How can a small protein bind a surface where hydrophobic side chains lie among charges, amides and backbone groups that also interact with water? That is the problem posed by this site, formed by a loop and helices, on a STAS domain-containing protein from an Anaerolineae bacterium.

The target sequence is: MPINIERLEPGIFRAECIGQLTIEDILARMREITALAEKSGDANWVLLADLTQSNKIPFDMKTLTNSANAAKSAAGYIFVNAPYVGQVIGNMLDKLSAKKFSFADSMEDGLAQAHGILAEFVSTNQ

The starting minibinder, 81 residues long, is: MLKIDSEMVESKNFKAILASQIYLAYLRGDKKLKVKITLKPEQKEVLKKELKHIIKEFKEYGNKDAKIVVKRAKLILKKLN

Folding the sequences together gives this model.
Amino acid sequence: MPINIERLEPGIFRAECIGQLTIEDILARMREITALAEKSGDANWVLLADLTQSNKIPFDMKTLTNSANAAKSAAGYIFVNAPYVGQVIGNMLDKLSAKKFSFADSMEDGLAQAHGILAEFVSTNQ
Amino acid sequence: MLKIDSEMVESKNFKAILASQIYLAYLRGDKKLKVKITLKPEQKEVLKKELKHIIKEFKEYGNKDAKIVVKRAKLILKKLN
Repeated sequence: MPINIERLEPGIFRAECIGQLTIEDILARMREITALAEKSGDANWVLLADLTQSNKIPFDMKTLTNSANAAKSAAGYIFVNAPYVGQVIGNMLDKLSAKKFSFADSMEDGLAQAHGILAEFVSTNQ
Repeated sequence: MLKIDSEMVESKNFKAILASQIYLAYLRGDKKLKVKITLKPEQKEVLKKELKHIIKEFKEYGNKDAKIVVKRAKLILKKLN
């Protein structure tokens, strides 16, 4: 699987992104996260997209923006170890979508950011 | 209007910001890219190098969104010559 989903904690998911990613895989994994969050009782969640082992990220901004917005329970997204094009995509999504996109240089930093994002989202949007 | 000044060129995220702003201007309804460049000569050379890098990186995708980035990067590069 080029994208492997793991629930790290209540409301915090990790997507391990490996190799060449496709729009189809990204959309399927977004559906998987949404289903896992519902099953687990996570009313709101943050996704850590771990791009450490990613090679190519699809540059389809309309589809990626719509997907990010369609996940209504998502509080935000963090791109961990993003390569250049991932940084471009993340910057664009942060401006184009209704969701927060940020960057981290390690999973440890990303997890700390995820806690902050989730806490802020819950206190502001409940 | 896309404004390219010293603050942008000197930012740590310049490479990603430039490509992002080129594309975002298109989506915000600026179908004709309007650009204002306020840079010293040495910073204009930095901008030229990054525009060439953007063209190289995004040419390989070949899809609609990437073609928009490439086309607009080429237009800005032409204005610098």

All structures and outcomes here are computed, and none is measured. Each design is made from the best one so far, called the reference, and is compared with it.

What follows from A to M at position 66, in the binder's fourth helix, where alanine only grazes target F59? The replacement is predicted to be deleterious, and the start remains the reference. M66 lies against target F59, but binder Y61 loses contact with target P58 and F59, along with its hydrogen bond to the target I57 backbone. The longer side chain may crowd out a more useful neighbour.

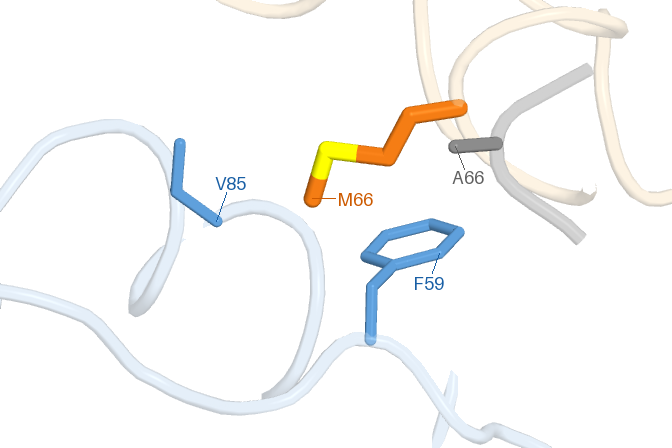
A to M at position 66 beside target F59 and V85, with the old side chain gray, the new one orange and target residues blue. Throughout, dashed lines are the polar contacts of just the one model drawn; some don't hold up in repeat predictions, and the text doesn't count them.

Binder S11 has no steady target contact, L27 touches target L96, and H53 touches target Y84. What if a design combines S to K at position 11, L to S at position 27 and H to F at position 53? This is a predicted gain, and all three enter the reference. K11 has no steady partner, S27 only brushes target L96, and F53 rests on target Y84. Phenylalanine may suit that ring better than the more polar histidine, though its contribution is not isolated.

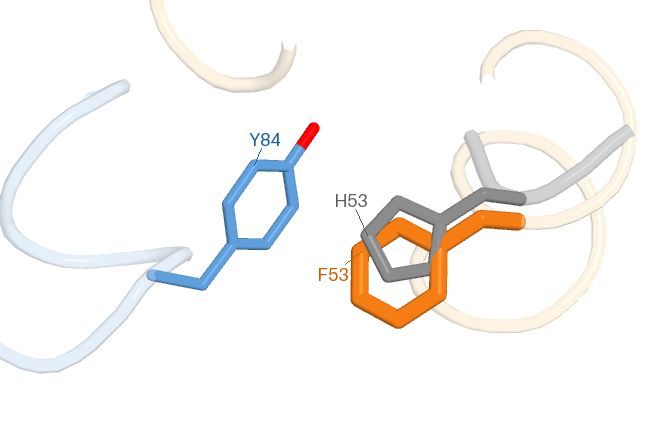
H to F at position 53, with target Y84.

Binder Y61 hydrogen-bonds to the target I57 backbone and contacts target P58, F59 and V85, while binder I17 and A66 graze target N91 and F59, respectively. How do I to D at position 17, Y to S at position 61 and A to S at position 66 fare? They bring a large predicted loss and are dropped. D17 and S66 remain marginal contacts, and S61 makes no steady one. Losing the tyrosine's hold on the loop is the likeliest cause.

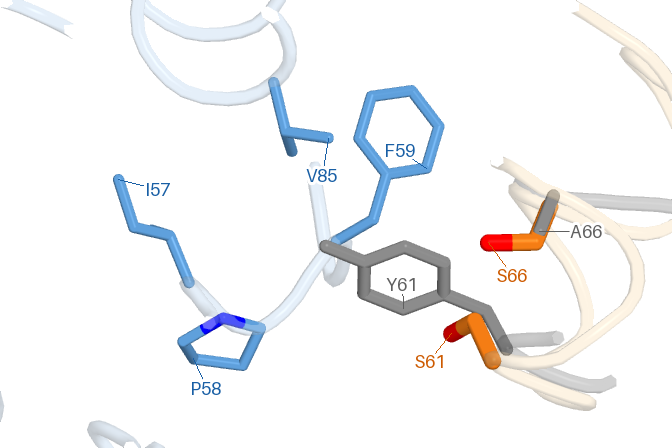
Y to S at position 61 and A to S at position 66, with target I57, P58, F59 and V85.

Binder S20 touches target M92, and binder K64 has no steady partner. What comes of S to I at position 20 with K to E at position 64? The pair is predicted to be strongly deleterious, so the reference stands. E64 stays uninvolved. I20 reaches target V88, N91, M92 and K95, but binder A16 and L24 lose contacts, suggesting that the branched side chain disturbs the seating of their helix.

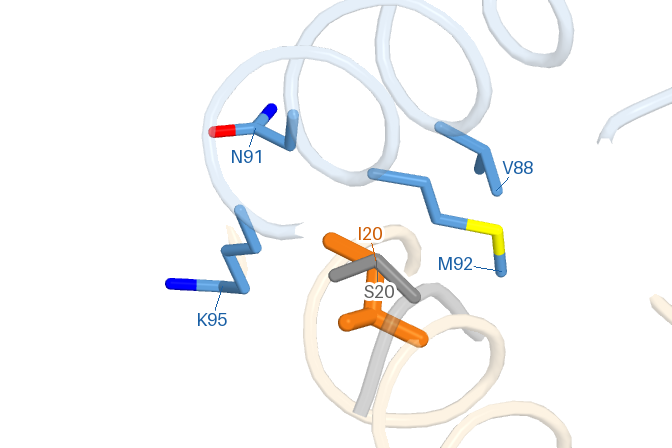
S to I at position 20, with target V88, N91, M92 and K95.

In the binder's second helix, A16 sits against target Y84 and Q87. What does A to D at position 16 do alone? It causes a large predicted loss and is discarded. D16 retains only target Q87. A carboxylate is costly to strip of water, and this close approach probably offers little room and no compensating charge.

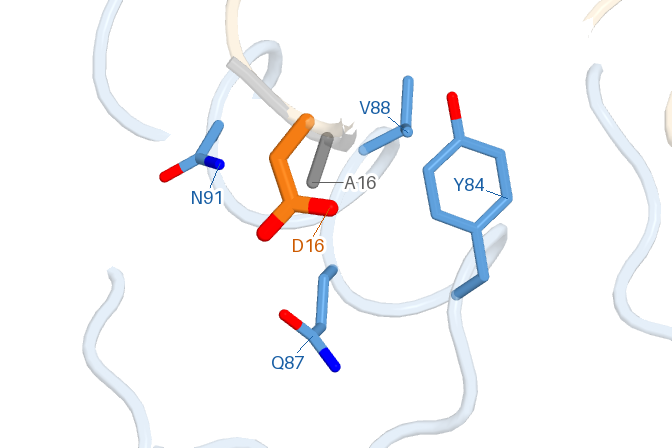
A to D at position 16, with target Y84, Q87, V88 and N91.

What about A to Y at position 16, by target Y84 and Q87, with F to M at position 58, where the ring contacts target F59, Y84 and V88? The predicted loss is large, and neither is kept. Y16 adds target V88 and N91, while M58 gives up target Y84. Either crowding at 16 or the missing ring at 58 could be responsible.

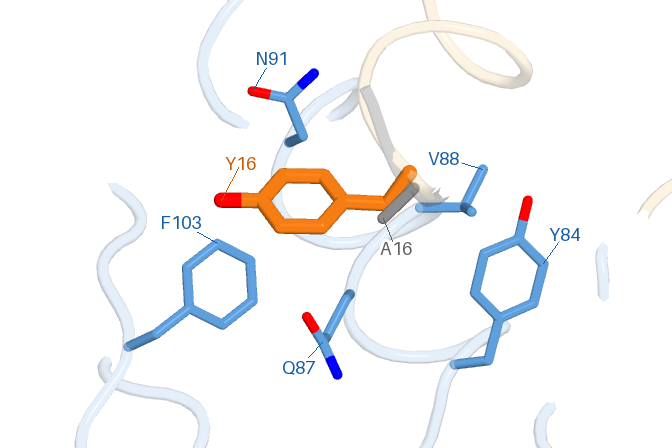
A to Y at position 16, with target Y84, Q87, V88, N91 and F103.

Binder L24, in the second helix, lies against target M92, K95 and L96. How does L to E at position 24 compare? It is predicted to be deleterious, so leucine stays. E24 forms a salt bridge with target K95 but loses target M92 and L96. The ion pair apparently does not repay the lost hydrophobic contact.

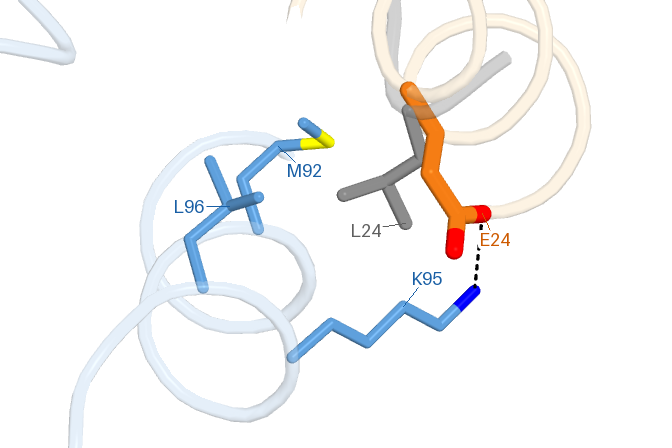
L to E at position 24, with target M92, K95 and L96.

Binder A16 touches target Y84 and Q87, and binder A66 skims target F59. What results from A to M at position 16 with A to L at position 66? A predicted loss leaves the reference unchanged. M16 contacts target Q87, V88, N91 and F103, and L66 meets target F59, but binder D65 loses its hydrogen bond to the target M61 backbone. Added bulk again seems to displace existing interactions.

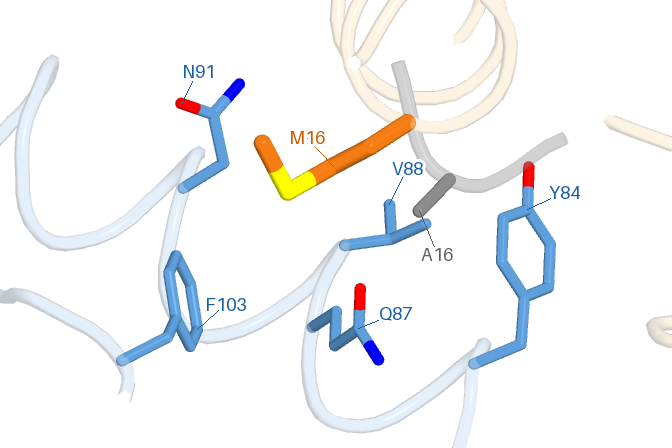
A to M at position 16, with target Y84, Q87, V88, N91 and F103.

Binder K15, A16 and F58 all touch target Y84. What happens with K to I at position 15, A to L at position 16 and F to L at position 58? The combination is predicted to be deleterious and is set aside. I15 preserves the contact and a backbone hydrogen bond with target Y84. Both leucines leave that ring, L16 meeting target Q87, V88 and N91, and L58 target F59 and V85. Poorer coverage of the ring may explain the loss.

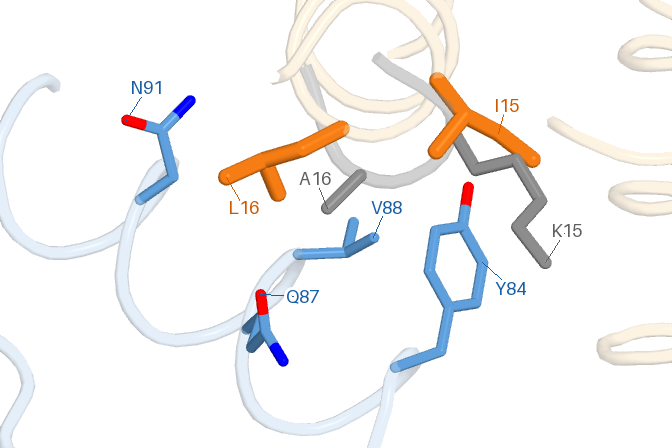
A to L at position 16 and K to I at position 15, with target Y84, Q87, V88 and N91.

Binder Y23 contacts target M61 and M92, and binder L24 contacts target M92, K95 and L96. What is the effect of Y to F at position 23 with L to F at position 24? A large loss is predicted, and the reference holds. F23 adds target F59, while F24 loses target M92. The missing hydroxyl or a poorly fitting ring at 24 may matter, but this design cannot separate them.

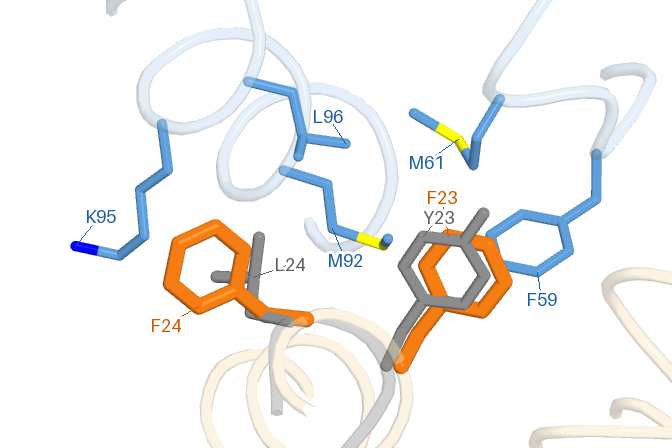
Y to F at position 23 and L to F at position 24, with target F59, M61, M92, K95 and L96.

Binder A25 has no steady target contact, and binder V69 touches target F59. Where do A to S at position 25 and V to I at position 69 lead? Together they are predicted to be beneficial and join the reference. S25 remains off the interface, and I69 keeps the same partner. Its extra carbon may fill space better, although the contacts alone do not explain the gain.

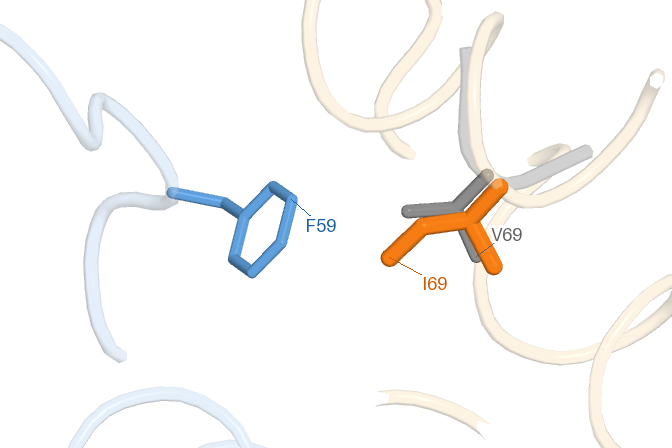
V to I at position 69, with target F59.

In the binder's third helix, I54 only brushes target Y84. What does I to A at position 54 change? It yields a predicted gain and is carried forward. A54 still hardly meets the target, but binder F58 gains target V85 and binder S20 gains steady contact with target M92, while binder K15 and S20 each lose a hydrogen bond. The smaller residue may let the helices settle differently.

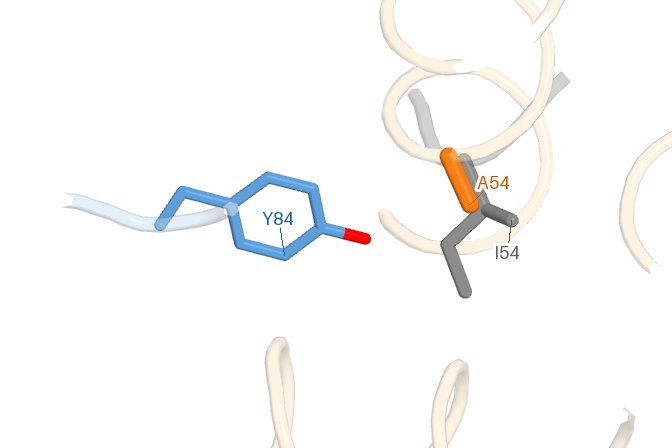
I to A at position 54, with target Y84.

Binder Y23 now contacts target M61, M92 and L96, and binder F53 contacts target Y84. How do Y to Q at position 23 and F to L at position 53 perform? They are predicted to be deleterious, so both rings stay. L53 keeps its partner, but Q23 holds only target M92. Glutamine probably covers this hydrophobic patch less well, though either replacement could contribute.

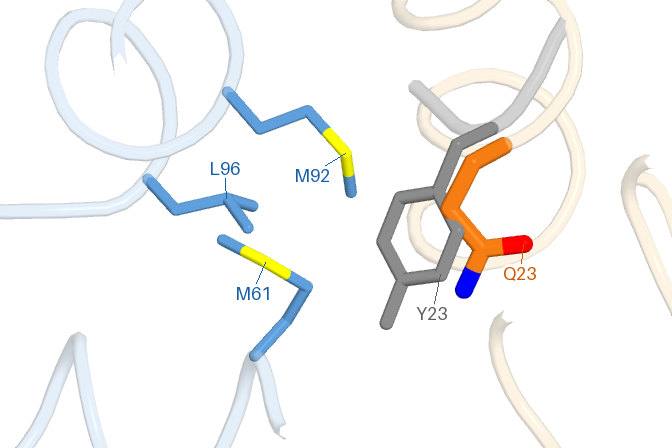
Y to Q at position 23, with target M61, M92 and L96.

Binder A19 touches target V88, Y61 spans target K56 through F59 and V85, and I69 touches target F59. What follows from A to W at position 19, Y to V at position 61 and I to N at position 69? The result is a large predicted loss, and none is retained. W19 hydrogen-bonds to target Y84, but V61 loses target K56, F59 and the backbone hydrogen bond, and N69 sets an amide against target F59. Bulk, lost reach and misplaced polarity may all contribute.

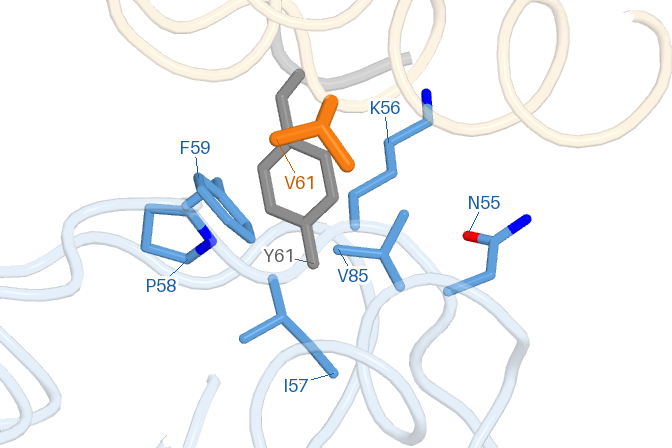
Y to V at position 61, with the old binder overlaid on the new pose, beside target N55 through F59 and V85.

On the current reference, where binder L24 still contacts target M92, K95 and L96, what does L to E at position 24 do? It again gives a predicted loss and is dropped. E24 touches target M92 and K95, without a salt bridge. Both glutamate designs lose target L96, suggesting that this position needs hydrophobic character.

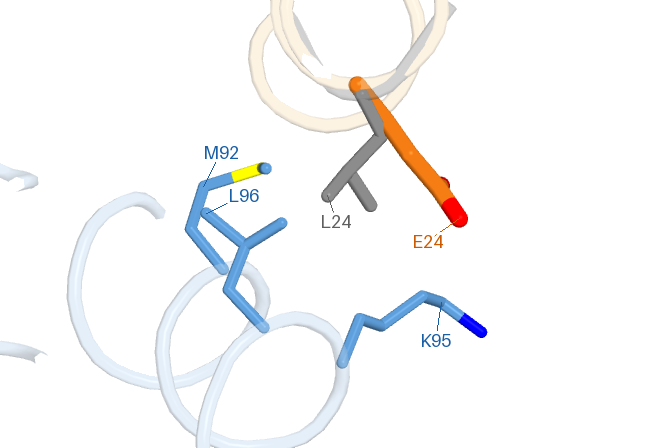
L to E at position 24, beside target M92, K95 and L96.

Binder S20 touches target M92, and binder Y61 lies along the target loop. What comes of S to F at position 20 with Y to L at position 61? The pair is predicted to be strongly deleterious and is not kept. F20 contacts target N91, M92 and K95, while L61 retains only target F59 and V85, without the hydrogen bond. Both replacements echo earlier losses, so either may be at fault.

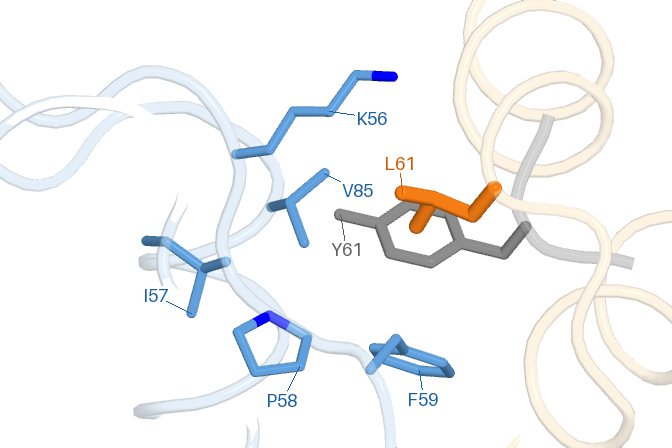
Y to L at position 61, with target K56 through F59 and V85.

The best design overall is the reference established by I to A at position 54, a large predicted gain over the start: MLKIDSEMVEKKNFKAILASQIYLSYSRGDKKLKVKITLKPEQKEVLKKELKFAIKEFKEYGNKDAKIIVKRAKLILKKLN

It carries the new residues K11, S25, S27, F53, A54 and I69, and its interface is modelled with confidence.

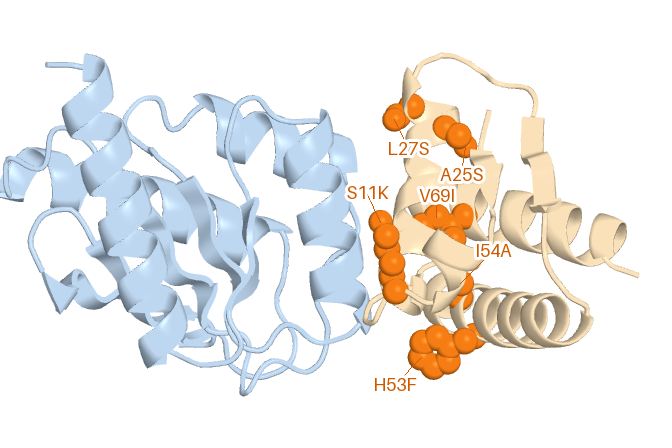
The final complex, with the target pale blue, the binder pale orange and side chains that differ from the start as orange spheres.

The predictions favor a binder that covers the target's hydrophobic groups while hydrogen-bonding to its backbone. Binder Y61 does both along the loop, and binder N63 and D65 bond to the backbone of target F59 and M61. Phenylalanines at binder positions 53 and 58 cover target Y84, and an aliphatic residue at 69 meets target F59. Tyrosine at 23 and leucine at 24 share the patch around target M92 and L96.

Small residues are favored at binder positions 16, 54 and 66, and probably at 19 and 20, which change only in combinations. The predictions argue against acids at 16 and 24, against shortening Y61, and against bulk that gains contacts at its neighbours' expense.